The target is an HTH gntR-type domain-containing protein from unclassified Luteimonas.

Target sequence: MNADSKRIYMHRTLKRALRAGRYAPGEHLDVAALADEYGVSGVPIRAALQRLLGEGLIEDHHREGMHVPLPDESELRQHYEWMQRLTMMACDMPVRPAAPASSTPAPDSTNTATQTWALFDSIAEAIDLKDMRAAIRLANDRLAPIRHAKLDLLPNAEADLAELCRLWQQRDLASLKAELHVYFERRKVLASRIVTTLRARRTQR

Starting binder sequence: SLKERAQEIFRQMRSLTRRLRSGSVDSDDAMDRLDDLAYRIDRLLMRMPDPEEVKEVDDEFFREYDAFIEALEERERR

Here is the predicted structure of the unmutated complex.
């Protein structure tokens, strides 16, 4: 694997790890520790982290290095508002017909965060407008670490997701749009509690 | 299966590389299509729990990626 391939590999691998919740909100992304974890030098790690920073998926804390974002209450509400508007707008767009059931993301009943990511990614993939697809994908990736870290705060999360998935699979876009509005309003109402819990968990680490 | 879906994506990457070499696709368009295929592989990899299977898919992806980059460089020399 040449130098360009290692850089691309590490960027893709670290982004997948963020989506999967391997690193918690607020966690330090230490170059030496990541290099050791993935069996590479620090060079492709630093390059991957710079690209993730440019995409807005991690934060530069200067002397303290790169970190997984931990938004304040206002920032989290804005992230939910943005995703709400993007996904509701997607319901007004021409979208590709539903894929056969065998190509639908398989449910992982123990990880609602991964299934939520897969739902919103499926919506993004169905849109034939490159810029909107990219915006949804970025917003989805930005929320992914938070979804993993807050799994136990939202007792209705599985039911909420099941309803969204059902409406999406049926391409009932009018009902899906209405349900997305409710879904994100609930999360905006809970933003203060979510941030408080995430900050408490960071301190305990 | 997830491996069968990955193999279909790799077939599309090989086809894209051939079209790039032949000139039947614009270089910028070919780069955009490669990015889409890479994203689709990443989505499959998120669903693969077996690290050996992930390694196999990543290894094949980079063989096809390197072939694509070689084709791009050859075309730019023409």

All structures and binding changes described here are computed predictions, not measurements.

The binder bearing D42->W/R47->L is predicted to engage the target about as tightly as the starting sequence, which remains the parent. Binder D42 forms salt bridges with target R12 and R16, whereas tryptophan only rests against R12. The new L47 settles on target A106, which the arginine only grazes. A loss at one site may offset a gain at the other.

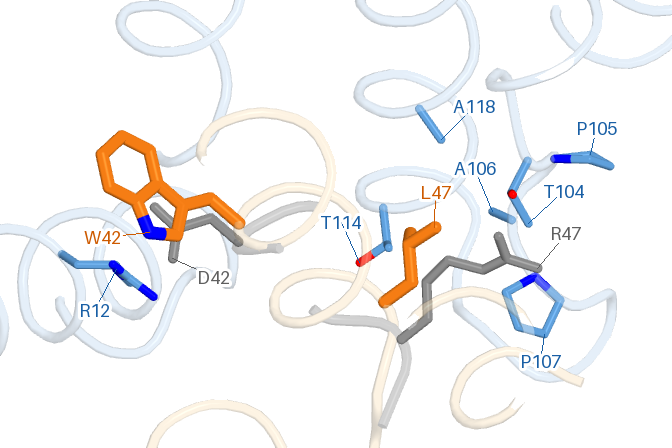
Binder substitutions D42->W and R47->L with target R12, A106 and P107, showing old side chains in gray, new ones in orange and target residues in blue. Each close-up shows one of several predicted models, with close polar atoms joined by dashes; some don't hold up in repeat predictions, and the text doesn't count them.

If Y39->L/R47->G is applied to the binder, predicted binding stays roughly flat, and the mutant is set aside. Leucine lacks the tyrosine's hydrogen bond to target D121 but lies against target W117 and R137, while G47 makes no lasting contact. New salt bridges from binder D32 and D36 to target arginines may compensate.

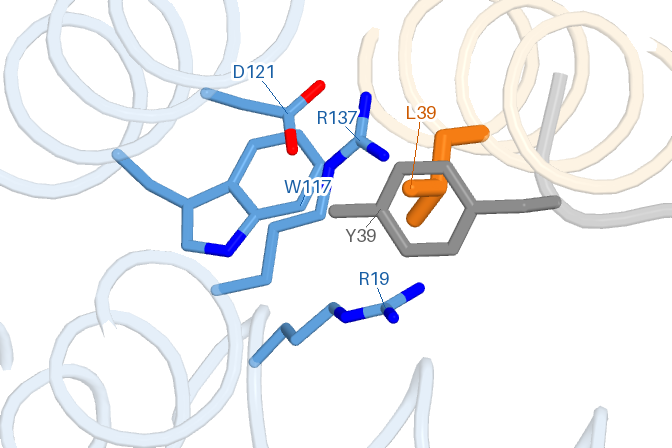
Binder Y39->L with target W117, D121 and R137.

Carrying Y39->H/R47->L/K55->D/D58->E, the binder is expected to attach far more firmly, and this mutant becomes the parent sequence. Histidine can both donate and accept hydrogen bonds, and H39 bonds to target R137 as well as D121. L47 nestles against target T104, A106 and P107, while binder R43 gains hydrogen bonds to the target backbone. E58 keeps the aspartate's salt bridges to target R12 and R16, and position 55 has no stable partner before or after. No single substitution can be given the credit.

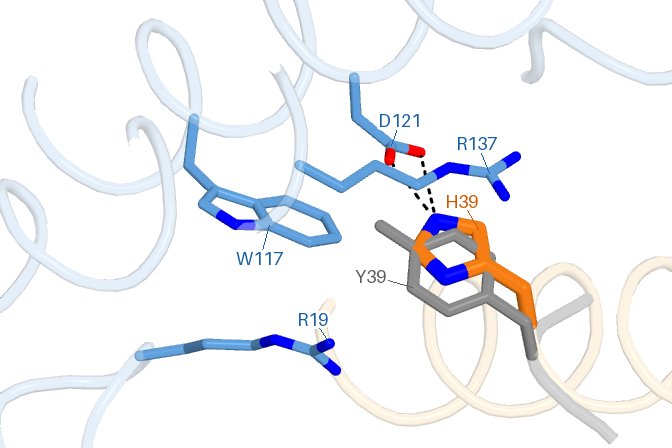
Binder Y39->H with target W117, D121 and R137.

The R5->L/H39->Y mutant is modelled to engage the target about as tightly as the parent sequence, which is kept. Tyrosine gives up the hydrogen bond to target R137, while L5 adds contact with target P100 and A101. Either that bond is worth little alone or the new packing makes up for it.

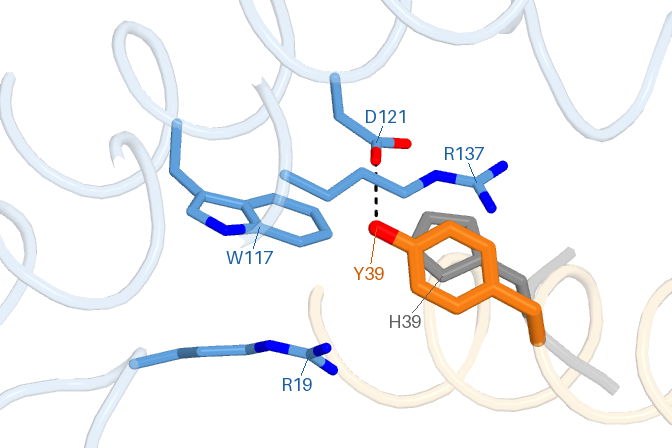
Binder H39->Y with target D121 and R137.

With H39->R/L47->K applied, predicted binding drops sharply, and the parent sequence stands. The mutant cannot be placed reliably on the target, so any explanation is inference. Arginine would bring positive charge beside target R137, and lysine would replace the leucine's nonpolar contact with target A106 and P107.

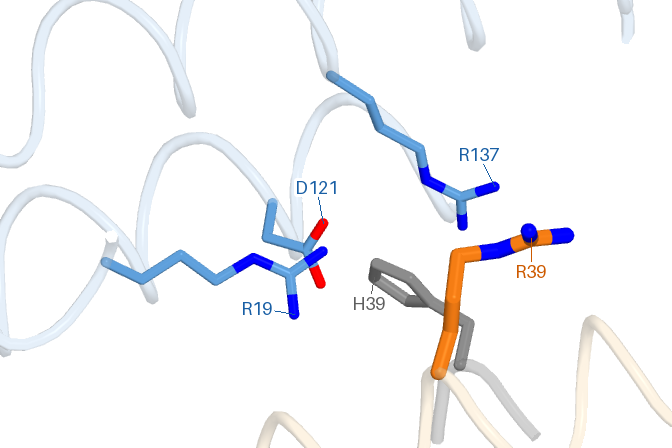
Binder H39->R with target R19, D121 and R137.

Carrying R5->A/D36->N/D42->N/L47->I, the binder is predicted to attach much less firmly, so none of these is kept. Turning the aspartates into neutral amides removes salt bridges from position 36 to target R96 and from position 42 to target R12 and R16, although N42 hydrogen-bonds to R16. A5 and I47 also make less contact around target T104. Losing negative charge against an arginine-rich surface is a plausible cause.

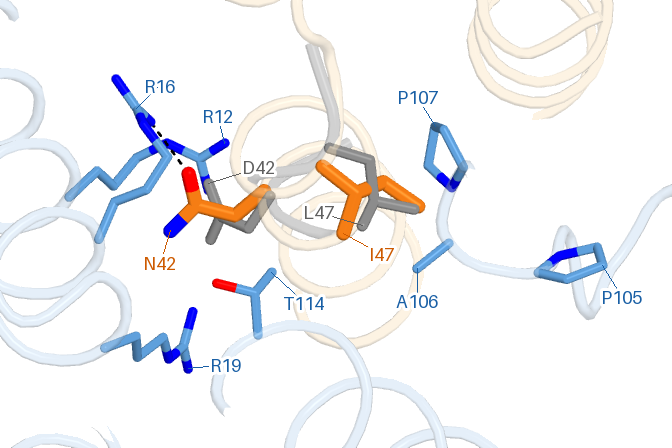
Binder D42->N and L47->I with target R12, R16, A106 and P107.

The binder bearing H39->F/R43->V is computed to engage the target far less tightly than the parent sequence and is discarded. Phenylalanine still lies against target D121 and R137 but cannot hydrogen-bond to them. Binder R43 has a salt bridge to target D121 and hydrogen bonds to target T104, A118 and S122, whereas the short valine retains only the contact with target W117. The acidic D121 thus loses its polar partners at both positions, which may be costly.

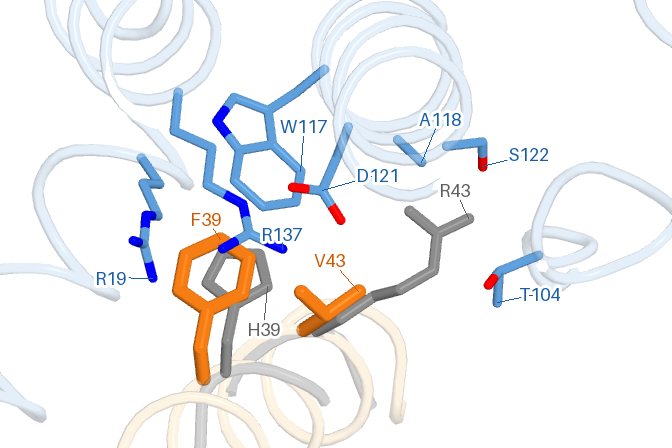
Binder H39->F and R43->V with target W117, A118, D121 and R137.

If D36->L/I41->V is applied, modelled binding stays about level, and the parent sequence is unchanged. Leucine forfeits the salt bridge to target R96, and either side chain at position 41 only brushes target R12. That bridge appears dispensable, which shifts suspicion from the earlier D36->N toward its companions, including D42->N.

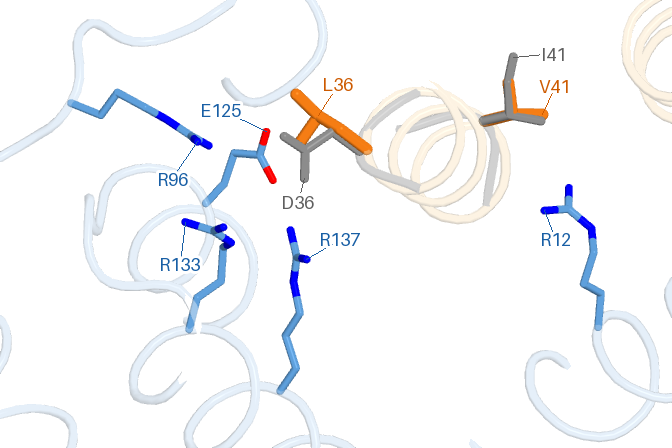
Binder D36->L and I41->V with target R12, R96 and E125.

Carrying R43->F/M46->F, the binder is expected to attach more firmly, making this the new parent sequence. F43 gives up the arginine's polar bonds but lays its ring against target W117, A118 and D121. F46 keeps the methionine's contacts with target R19 and W117 and reaches A20 and T114 too. Nearby, binder D42 trades target R12 for R19 as a salt-bridge partner. Arginine is evidently not required at 43, and broad aromatic packing may supply what valine could not, though the two substitutions are not tested separately.

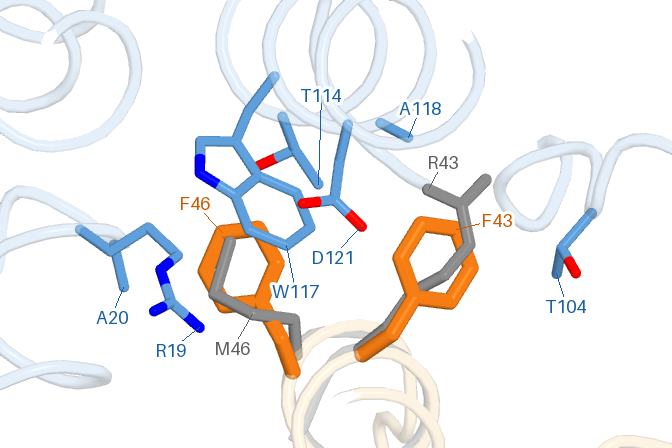
Binder R43->F and M46->F with target R19, A20, T114, W117 and A118.

The D32->A/I41->M/F46->R/E58->D mutant is predicted to engage the target far less tightly than the parent sequence and is dropped. No dependable bound structure emerges. Arginine at 46 is a likely culprit, since it would put positive charge where the ring meets target R19 and W117. Alanine at 32 would also remove the salt bridge to target K130.

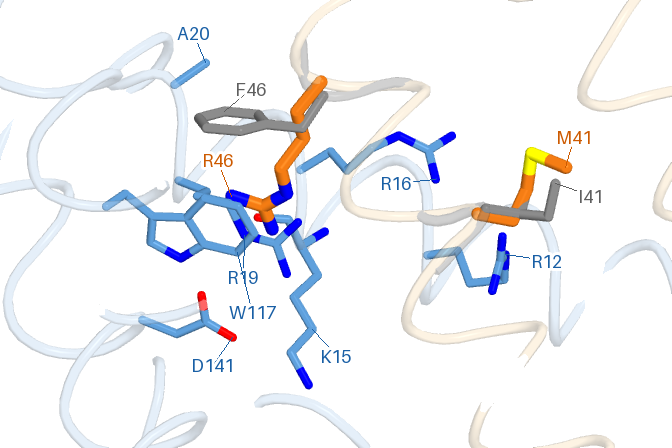
Binder F46->R and I41->M, laid onto the parent's pose, with target R12, R16, R19 and W117.

When R5->Q/D42->G is applied, computed binding falls steeply, so the parent sequence is retained. Glycine has no side chain to pair with target R16 and R19, and it tends to destabilize helices. Q5 loses the hydrogen bond to target T104, and binder H39 loses its bond to target R137. Since position 5 has already tolerated leucine, the glycine is the likelier cause.

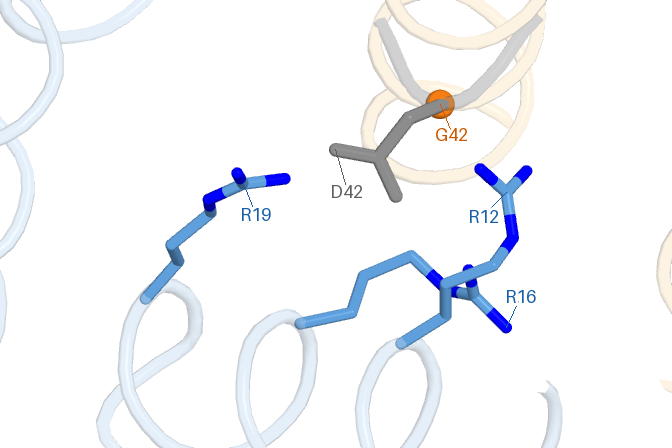
Binder D42->G with target R12, R16 and R19.

Carrying I9->T/L45->A, the binder is predicted to attach more firmly, and both substitutions pass into the parent sequence. Position 9 has no persistent target contact in either form, and A45 touches target R16 as the leucine does. Binder F46 now also reaches that arginine, and binder R40 gains a salt bridge to target E125. The smaller alanine may let the helix settle differently, but the substituted residues' own contacts do not explain the gain.

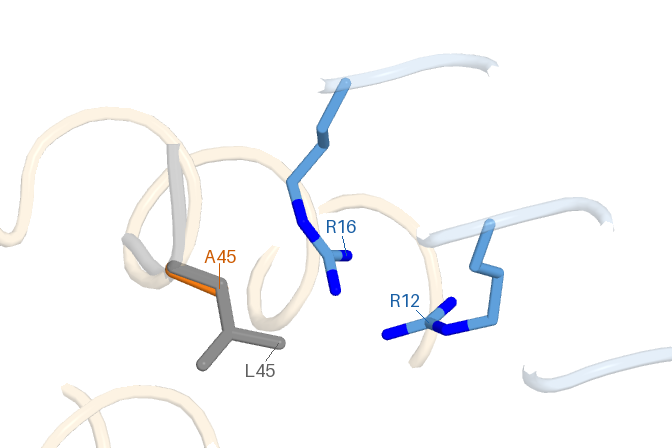
Binder L45->A with target R12 and R16.

The binder bearing D36->E/F46->Y/V54->Q/F61->W is modelled to engage the target less tightly than the parent sequence and is not kept. Y46 adds hydrogen bonds to target H148 and the backbone of target R19, and W61 touches target I8 as well as R12. E36 loses the salt bridge to target R96, and Q54 loses a faint contact with target R16. These changes do not clearly explain the decline, although a buried hydroxyl can cost more in lost hydration than its bonds repay.

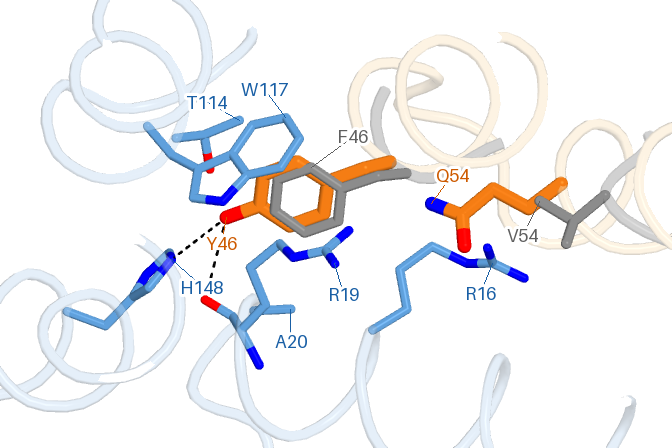
Binder F46->Y and V54->Q with target R16, R19, W117 and H148.

If F61->L/D66->N is applied, binding is expected to go down sharply, and the parent sequence stays. Leucine still meets target R12, but asparagine loses the aspartate's hydrogen bond to target S5. Binder F62 also comes away from target Y9, and binder Y65 from target I8, suggesting that this whole stretch of the binder's third helix loosens.

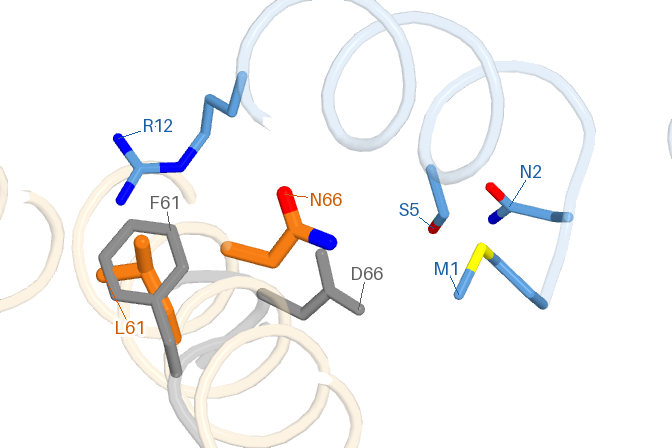
Binder F61->L and D66->N with target S5 and R12.

Carrying R40->K/D42->S, the binder is computed to attach less firmly, so neither substitution is adopted. Lysine keeps the positive charge but not the salt bridge to target E125. Serine offers a hydrogen bond to target R19 in place of the aspartate's salt bridges to R16 and R19. Lost charge pairing at either site could account for the result.

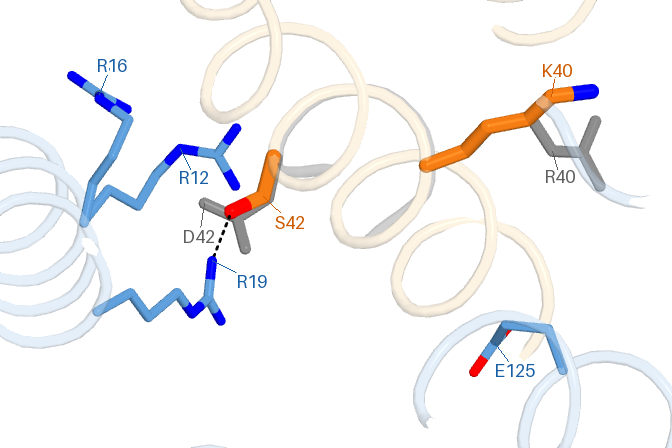
Binder R40->K and D42->S with target R16, R19 and E125.

The L2->M/D36->E mutant is predicted to engage the target about as tightly as the parent sequence, which is retained. M2 gains contact with target P107, and the longer acid at 36 pairs with target R133 and R137 instead of R96. Position 36 again seems not to depend on a particular partner.

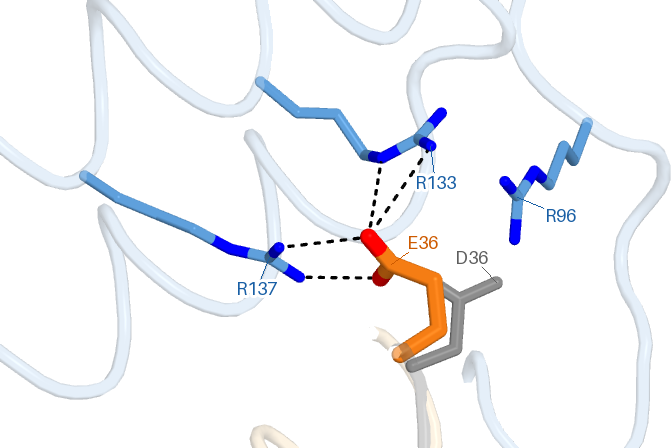
Binder D36->E with target R96, R133 and R137.

With R5->E/D26->S/H39->Y/I69->K applied, predicted binding stays roughly flat, and the mutant is not carried forward. E5 hydrogen-bonds to target T104 and K69 pairs with target D4, while position 26 stays out of contact. Against this, Y39 lacks the hydrogen bond to target R137, and binder R40 loses its bridge to target E125. The gains and losses may cancel.

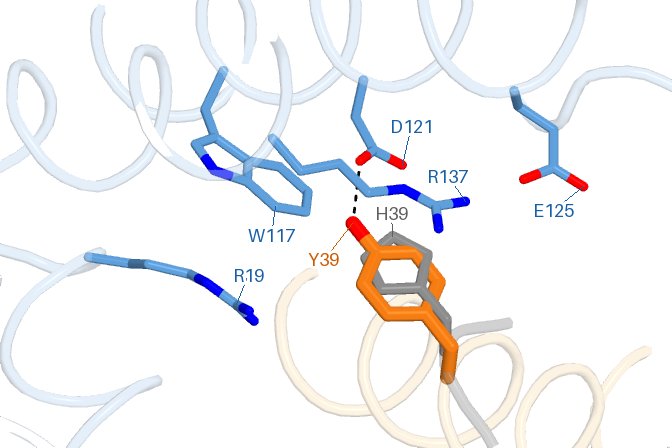
Binder H39->Y with target D121, E125 and R137.

The best design overall carries I9->T/Y39->H/R43->F/L45->A/M46->F/R47->L/K55->D/D58->E. It is predicted to bind far more tightly than the starting sequence, and its interface is modelled with confidence.

Final binder sequence: SLKERAQETFRQMRSLTRRLRSGSVDSDDAMDRLDDLAHRIDFLAFLMPDPEEVDEVEDEFFREYDAFIEALEERERR

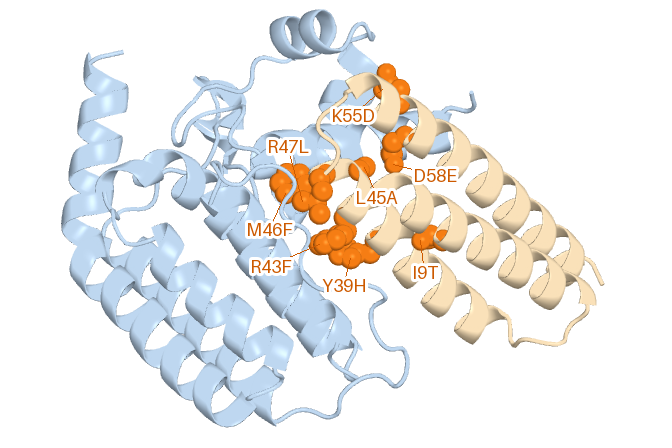
The final complex, with the target in pale blue, the binder in pale orange and side chains that differ from the start as orange spheres.

For this target, the predictions favor a nonpolar patch on the binder's second helix, flanked by acids. Phenylalanines at 43 and 46 gather around target W117, leucine at 47 meets target P107, and a small alanine suffices at 45. Histidine at 39 links target D121 and R137, though mutants with tyrosine there do about as well. Acids at 42 and 58 suit the cluster of target R12, R16 and R19, and arginine at 40 reaches target E125. On the third helix, aromatic F61, F62 and Y65 cover target I8, Y9 and R12, while D66 hydrogen-bonds to target S5. Binder positions 5 and 36 accept varied side chains.

The predictions disfavor mutants that put positive charge at 39 or 46, combine phenylalanine at 39 with valine at 43, or shrink F61 while neutralizing D66. Replacing D42 is also risky: mutants with asparagine, glycine or serine there all lose predicted binding, and only tryptophan, alongside R47->L, breaks even. Because every mutant combines substitutions, each of these single-position preferences remains an inference.